The target is elongation factor 1-beta from Archaea.

Target sequence: MPGKVAVIFQVYADAGKEEAVKKEIVEKLNPKGVQLEEVAFGIKIIKVMFINDDQAGTTDKEEAELRKISGVNEVEVIDESLL

Starting antibody Fv, with its heavy chain (HC) and light chain (LC) each numbered sequentially: VH: QVQLVQSGAEVKKPGSSVKVSCKASGGPISRLTISWVRQAPGQGLEWMGWIRPFRDKPNYAQKFQGRVIITADESSNTAYMELNSLKSEDTAVYYCAKEHTRLEEEGGRYLIKTLDIWGQGTMVTVSS VL: DIVLTQTPLSLPVSLGDQASISCRSSQSVDDELGLNFLHWYLQKPGQSPKLLIYKISNLASGVPDRFSGSGSGTDFTLKISRVEAEDLGVYFCSQTDESGRYTFGAGTKLELK

Backbone model:
């Protein structure tokens, strides 16, 4: 779709809270996709994809909302690509 | 419809720099993700980095960090790759290539990234 | 860092032969949202590389159905059912890491005996 941007965030949660954080992300933000991924022994991260309009500030707002979720330690944009 | 046309071959001395151009047609460079890939004679493909339109910030392969500068100029619709402190090992054909991102929704949510349009290549020879 | 190991590095054939090229990845392909799917490119003599197969088994536009791709986990295969002269060249497998950085295999040269 012209004018659409795919964004993937990598979300680091408190140990043992990854499933709860994933659930809250889905409920509050309704992302295009969410995946829990094990990146090292016993360490899991949450990948979150949004499909946004090609507008300034949209990704920044999503990042801010992710950071407000209880149990989130860090949020990183790892992909931002025109579709 | 997008096409990429690169600058001509160059012969350089060790210690100098080279700047290869990649002119886009059929679409504005400001909306294209451009990767640079090189190929030394008789060898395989080596990714050097990309520049994305959204952030206008390059991402470089670790091997080239500190030596490569990738830029884009909207007014000339041209991307550039500059490689500094040249060595004989930098002798290669240098390609620019446009990234294609596909969203595939079957069975999940997938971003599929490929290099679908390539420039013709620019031979850079570094010799003493 | 992803390492892609291709075998063989050189594959001499006669026209009409079946050909099979292997690519083994140091990382399993298991990222549903991710960037780490395996792809194949062909570089014909004197030409730029061209996408041949994306996401393991999907033929790029204009690629004839004598080409196929398969595999899972870390082991992937490209097959040509009947080699034609236009198929000669170097085949590269490719994968991206989680940061969107590309890696290529060393290549397999398909050439006449």
């Amino acid at each position: 779709m012209p004018g659409k941007v795919a964004v993937i965030f990598q979300v680091y949660a408190d140990a043992g809270k990854e499933e709860a954080v994933k659930k809250e992300i889905v409920e509050k933000l309704n992302p295009k996709g969410v995946q829990l991924e094990e990146v090292a022994f016993g360490i899991k991260i949450i990948k979150v994809m949004f499909i946004n309009d090609d507008q300034a500030g949209t990704t920044d707002k999503e990042e801010a909302e992710l950071r407000k979720i209880s149990g989130v330690n860090e949020v990183e944009v790892i992909d931002e690509s025109l579709l | 419809q997008v096409q990429l046309v690169q600058s001509g071959a160059e012969v350089k001395k060790p210690g100098s720099s080279v700047k290869v151009s990649c002119k886009a047609s059929g679409g504005p460079i400001s909306r294209l993700t451009i990767s640079w890939v090189r190929q030394a004679p008789g060898q395989g493909l080596e990714w050097m980095g990309w520049i994305r339109p959204f952030r206008d910030k390059p991402n470089y392969a670790q091997k080239f960090q500190g030596r490569v500068i990738i830029t884009a100029d909207e007014s000339s619709n041209t991307a550039y790759m500059e490689l500094n402190s040249l060595k004989s090992e930098d002798t290669a054909v240098y390609y620019c290539a446009k990234e294609h991102t596909r969203l595939e929704e079957e069975g999940g949510r997938y971003l599929i990234k490929t290099l679908d349009i390539w420039g013709q290549g620019t031979m850079v020879t570094v010799s003493s | 860092d992803i390492v892609l190991t291709q075998t063989p590095l050189s594959l001499p054939v006669s026209l009409g032969d079946q050909a099979s090229i292997s690519c083994r990845s140091s990382q399993s392909v298991d990222d549903e949202l991710g960037l780490n799917f395996l792809h194949w490119y062909l570089q014909k003599p004197g030409q730029s590389p061209k996408l041949l197969i994306y996401k393991i088994s999907n033929l790029a536009s204009g690629v004839p159905d004598r080409f196929s791709g398969s595999g899972s986990g870390t082991d992937f295969t490209l097959k040509i059912s009947r080699v034609e002269a236009e198929d000669l060249g170097v085949y590269f497998c490719s994968q991206t890491d989680e940061s969107g950085r590309y890696t290529f295999g060393a290549g397999t040269k398909l050439e006449l005996k």

All structures and effects described here are computed, and none has been confirmed by experiment.

The first step is HC L111→V, in CDR-H3, where leucine rests against target A6, I8 and M49. Predicted affinity is lower, so the starting design remains the current lead. Valine touches only I8, and is probably too short to cover this hydrophobic patch.

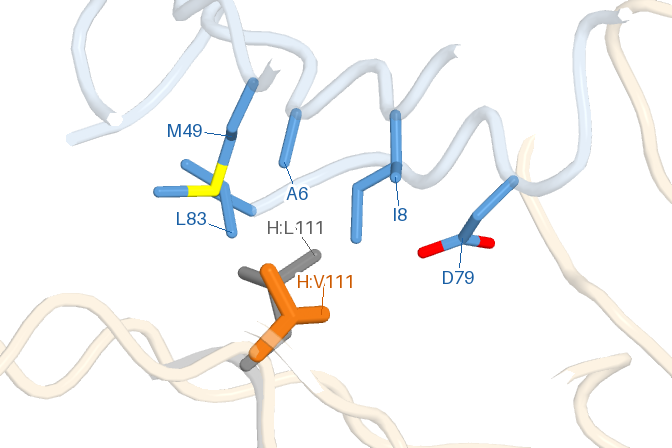
HC L111→V near target A6, I8 and M49, with the old side chain gray, the new one orange and target residues blue. Here and below, any dashes link polar atoms that lie close in one sampled model; the text counts only contacts that most of the models share.

LC L33→P replaces a CDR-L1 leucine that contacts target G33, V34, Q35, K47 and M49 and forms a backbone hydrogen bond to Q35. Predicted affinity is about the same, and leucine stays. Proline touches only target E37, while HC R109 eases away from target K32. Relief of that like-charge pairing may offset the lost contacts.

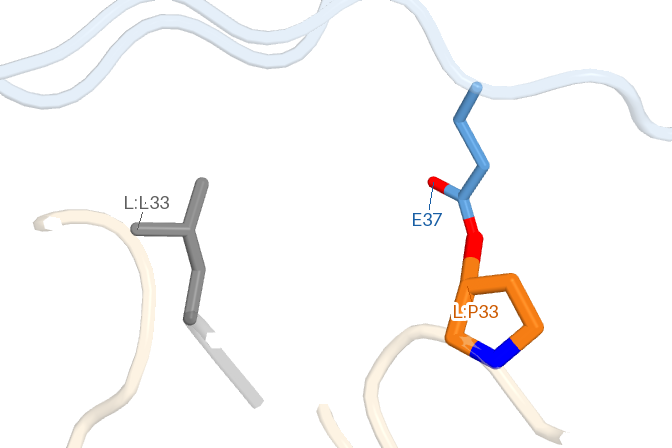
LC L33→P beside target E37, with the old binder laid onto the new pose.

HC L111→D puts a carboxylate where leucine meets target A6, I8 and M49. The result is much lower predicted affinity, and the replacement is dropped. No reliable pose emerges, but burying a charge against nonpolar side chains is likely to be costly.

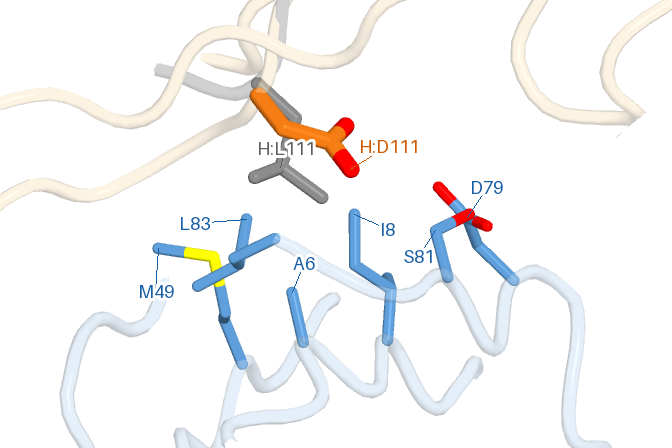
HC L111→D near target A6, I8 and M49, with the variant laid onto the earlier design's pose.

Also in CDR-H3, HC T101→Y changes a threonine lying against target S81 and L83. Predicted affinity falls, so threonine stays. The variant cannot be placed with confidence, and one possibility is that the ring needs more room than this site offers.

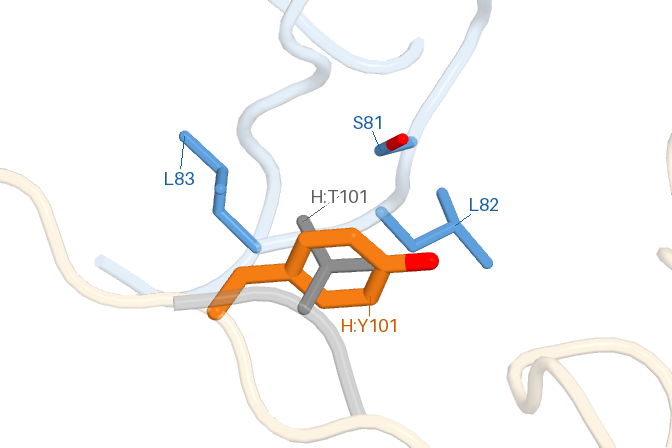
HC T101→Y beside target S81, L82 and L83.

The next step, HC L111→Y, offers a polar aromatic ring to the leucine's partners, target A6, I8 and M49. The current lead holds, as predicted affinity is lower. Tyrosine keeps those contacts and adds a hydrogen bond to target D79, but HC R109 loses touch with target K32. Fitting the ring may disturb the surrounding loop.

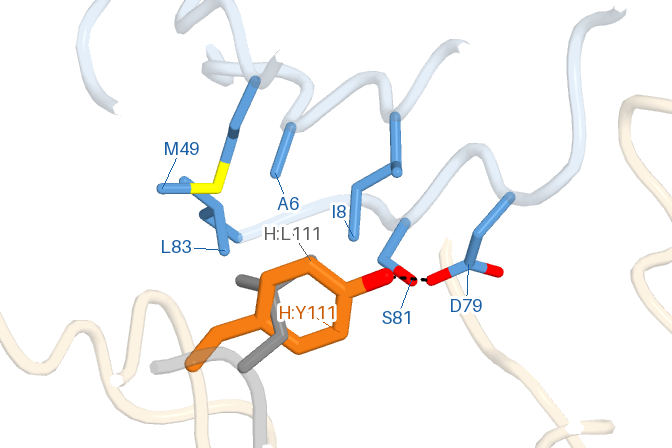
HC L111→Y near target A6, I8, M49 and D79.

HC L111→F presents a ring without the hydroxyl to the same patch of target A6, I8 and M49. Predicted affinity drops sharply, and leucine is retained. There is no trustworthy pose to inspect. Taken together, the replacements here suggest that hydrophobicity must come with leucine's size and shape.

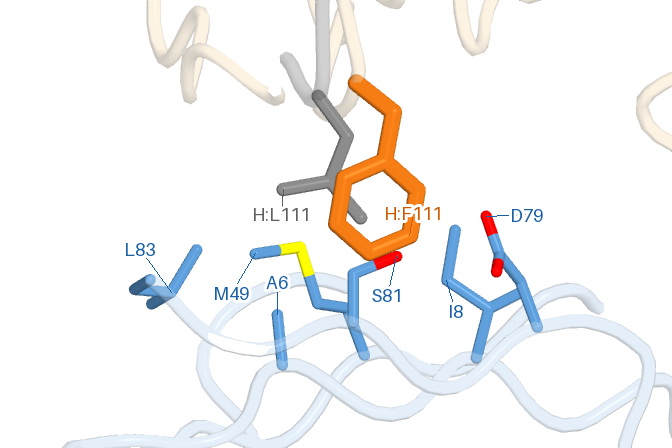
HC L111→F near target A6, I8 and M49.

HC R109→P replaces a CDR-H3 arginine that contacts target K32 and M49. It hydrogen-bonds to the K32 backbone, while also bringing its positive charge near that lysine's. Predicted affinity is higher, and this variant becomes the current lead. Proline sits against target K32, G33 and M49, while HC F54 loses contact with target V5. Removing the repulsion, and perhaps stiffening the loop, appears to be worth more than the hydrogen bond.

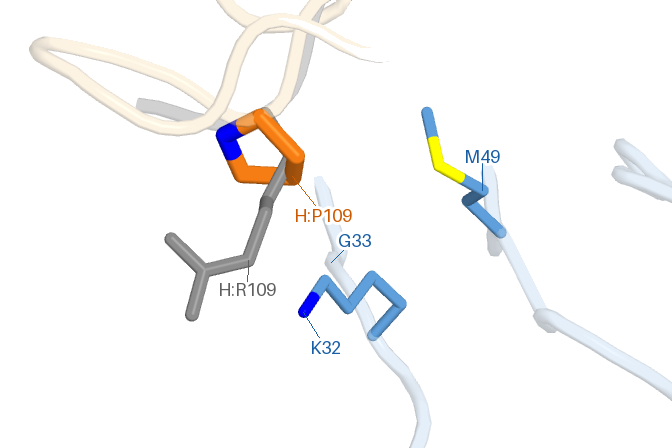
HC R109→P beside target K32, G33 and M49.

In the current lead, LC D31 of CDR-L1 hydrogen-bonds to target Q35 and lies near the like-charged E37. LC D31→L leaves predicted affinity essentially unchanged and is not kept. Leucine finds no lasting contact, although HC F54 regains target V5. Losing a hydrogen bond and a repulsion together may roughly cancel.

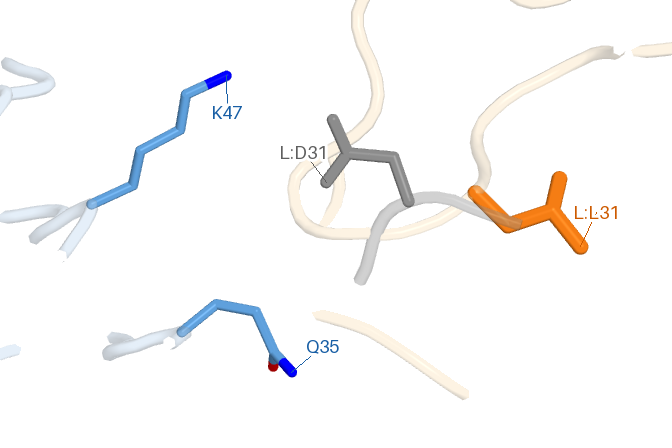
LC D31→L near target Q35 and K47.

LC D31→A trims the same aspartate, next to target Q35 and E37, to a methyl group. Predicted affinity hardly moves, so aspartate stays. Alanine only grazes Q35, and LC L33 loses its backbone hydrogen bond to that residue, which suggests that this bond contributes little.

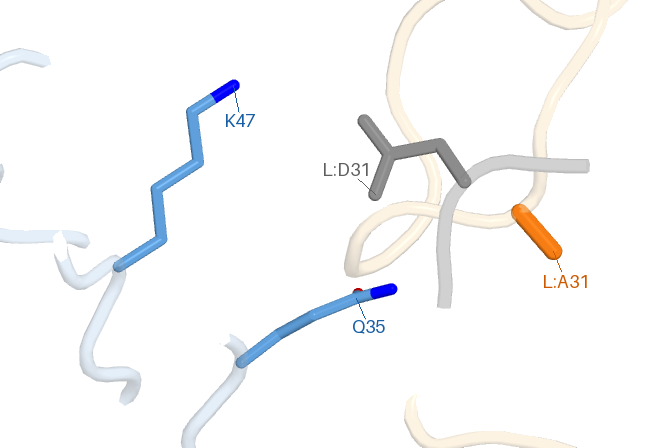
LC D31→A near target Q35 and K47.

LC D31→T tries a neutral polar side chain in place of the aspartate bonded to target Q35. With similar predicted affinity, it too is set aside. Threonine makes no consistent contact, and elsewhere HC R52 comes against target E80. LC position 31 seems peripheral, given how many chemistries it accepts.

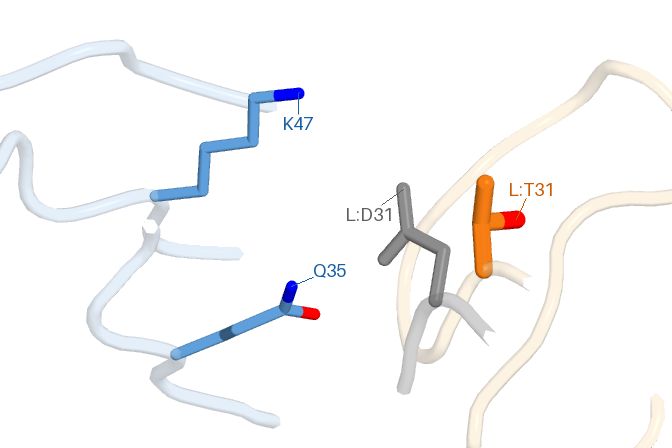
LC D31→T near target Q35 and K47.

HC K113→Y replaces a CDR-H3 lysine that forms a salt bridge with target D79 and a hydrogen bond to S81. Predicted affinity is far lower, and lysine remains. Tyrosine hydrogen-bonds to both partners but carries no charge. This acidic site probably needs a cation, though the ring's bulk may also matter.

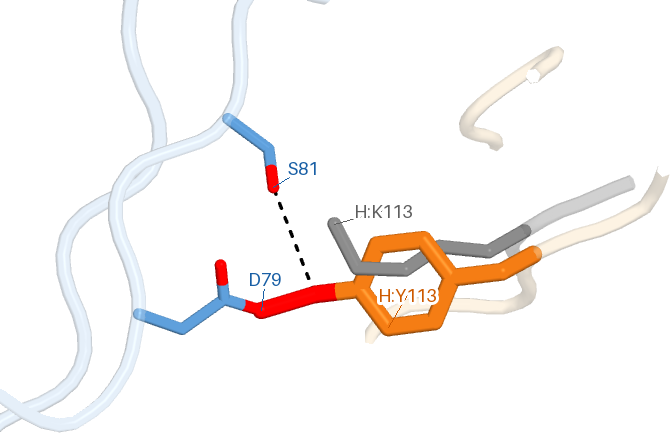
HC K113→Y beside target D79 and S81.

In CDR-L3, LC E98→Q neutralizes a glutamate that only brushes target K47 and I78. There is no real change in predicted affinity, and the current lead stands. Glutamine gains a hydrogen bond to K47, but an exposed bond competes with water and may add little.

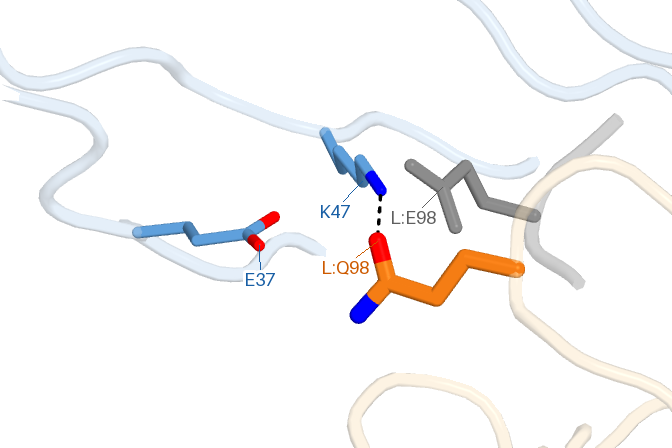
LC E98→Q near target E37 and K47.

HC T101→V swaps the hydroxyl for a methyl on the threonine touching target S81 and L83. Predicted affinity holds level, so valine is not adopted. It touches the same residues, while HC F54 loses contact with target E80. Size seems to matter more here than the hydroxyl does.

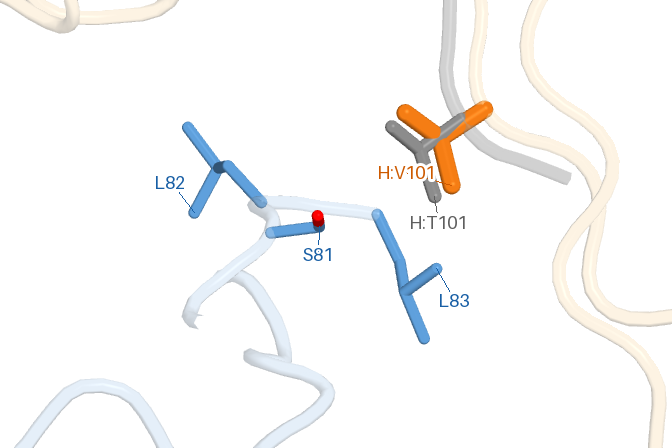
HC T101→V beside target S81, L82 and L83.

HC R31→I changes a CDR-H1 arginine that forms a salt bridge with target D54 and leans on L82. Predicted affinity comes out lower, and arginine is kept. Isoleucine preserves only the L82 contact. The missing salt bridge could be responsible, as could isoleucine's branching close to the backbone.

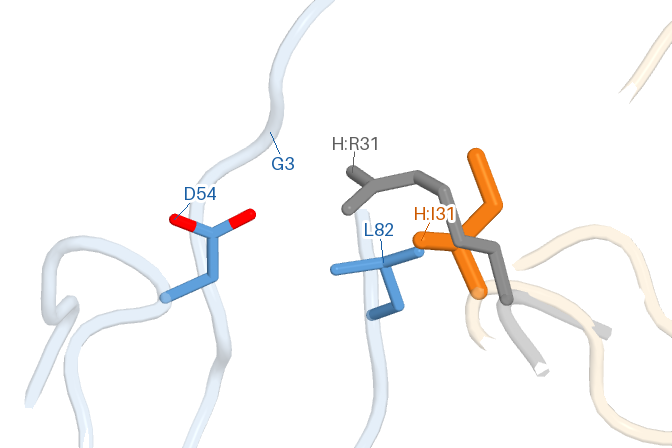
HC R31→I near target G3, D54 and L82.

HC E99→N alters a CDR-H3 glutamate that skims target S81. The step makes little difference to predicted affinity and is not carried forward. Asparagine has no persistent contact with the target, so there was probably little to lose.

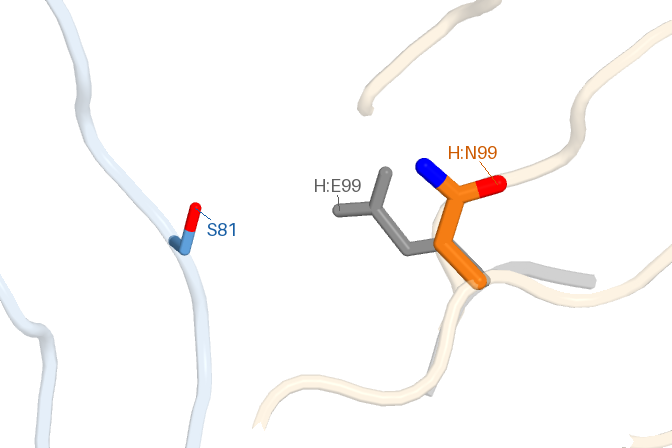
HC E99→N near target S81.

HC T101→S removes a methyl from the threonine against target S81 and L83. Predicted affinity rises, giving a new current lead that carries both HC P109 and HC S101. Serine touches target S81, L82 and L83 only lightly, and the pose shifts. HC F54 gains target V5 and D54, and HC L103 trades target I51 for M49. HC E105 loses its salt bridge to target K32, and HC P109 also leaves that lysine. The smaller side chain probably helps indirectly, by letting the antibody settle differently.

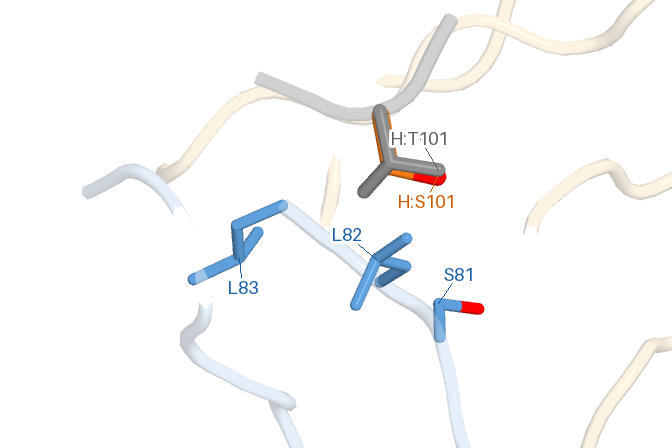
HC T101→S beside target S81, L82 and L83.

In this new pose, HC R31 still pairs with target D54 and rests on L82. HC R31→L gives comparable predicted affinity, and arginine stays. Like isoleucine, leucine keeps only the L82 contact, so the salt bridge appears dispensable here. The different outcomes could reflect either side-chain shape or the change of lead between those steps.

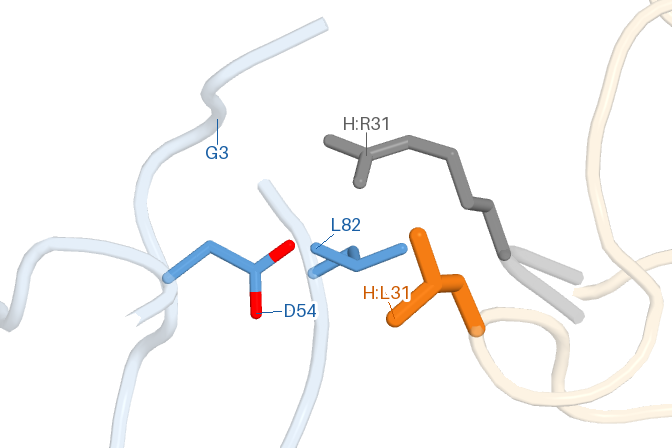
HC R31→L near target G3, D54 and L82.

HC G108→R adds a long, charged side chain to a CDR-H3 glycine in faint contact with target G33 and M49. Predicted affinity is much lower, and glycine is retained. Arginine finds no stable partner, and the pose moves. HC L103 regains target I51, and HC E105 and HC P109 return to target K32. Meanwhile HC P109 loses target G33 and V34, and HC F54 loses target D54. This partly undoes the earlier shift, suggesting that the loop relies on glycine's small size or backbone freedom.

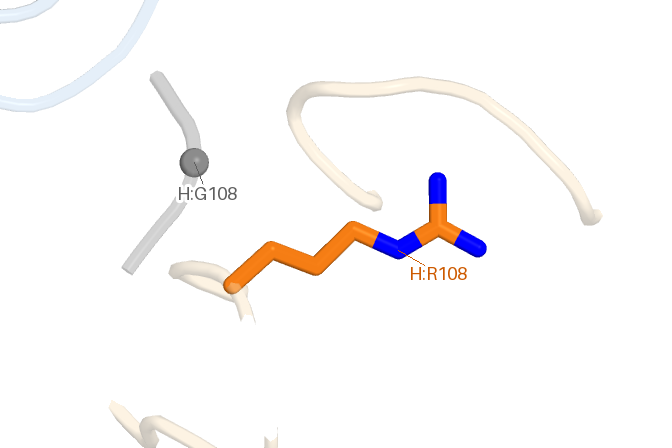
HC G108→R, with the old binder laid onto the new pose and no target residue close enough to draw.

The best design overall combines HC R109→P and HC T101→S. Its predicted affinity is far higher than that of the start, and its interface is modelled with confidence.

Final sequence: VH: QVQLVQSGAEVKKPGSSVKVSCKASGGPISRLTISWVRQAPGQGLEWMGWIRPFRDKPNYAQKFQGRVIITADESSNTAYMELNSLKSEDTAVYYCAKEHSRLEEEGGPYLIKTLDIWGQGTMVTVSS VL: DIVLTQTPLSLPVSLGDQASISCRSSQSVDDELGLNFLHWYLQKPGQSPKLLIYKISNLASGVPDRFSGSGSGTDFTLKISRVEAEDLGVYFCSQTDESGRYTFGAGTKLELK

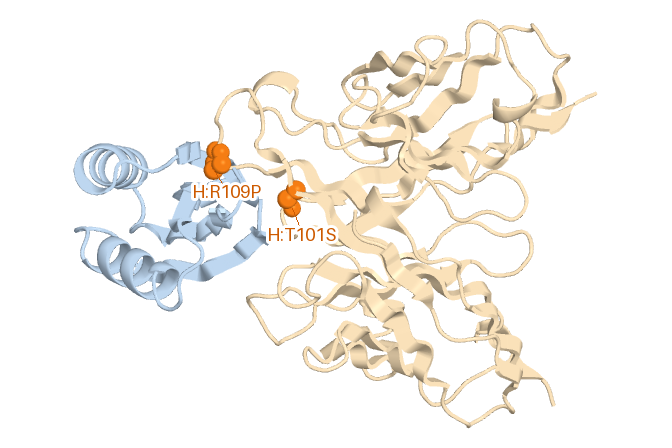
The whole final complex, with the target pale blue, the binder pale orange and the side chains that differ from the start as orange spheres.

For this target, the predictions favor leucine at HC 111 against the hydrophobic patch of target A6, I8 and M49, and positive charge at HC 113 facing target D79. They favor proline at HC 109, which ends up along target G33 to Q35 and K47 to M49, with glycine at HC 108 and a small serine at HC 101. Arginine at HC 31 meets target D54 and L82, though leucine does about as well.

Other contacts are modelled but untested by replacement. HC R52 and HC R55 pair with target D79 and E80, HC F54 and HC L103 supply nonpolar packing around target L82 and L83, and HC Y110 hydrogen-bonds to target E37. HC 99 and LC 31, 33 and 98 tolerate the changes tried without gaining from them.

The predictions argue against shorter, charged or aromatic side chains at HC 111, tyrosine at HC 101 or 113, isoleucine at HC 31, and arginine at HC 108 or 109. Across these steps, fit and charge appear to count for more than added hydrogen bonds.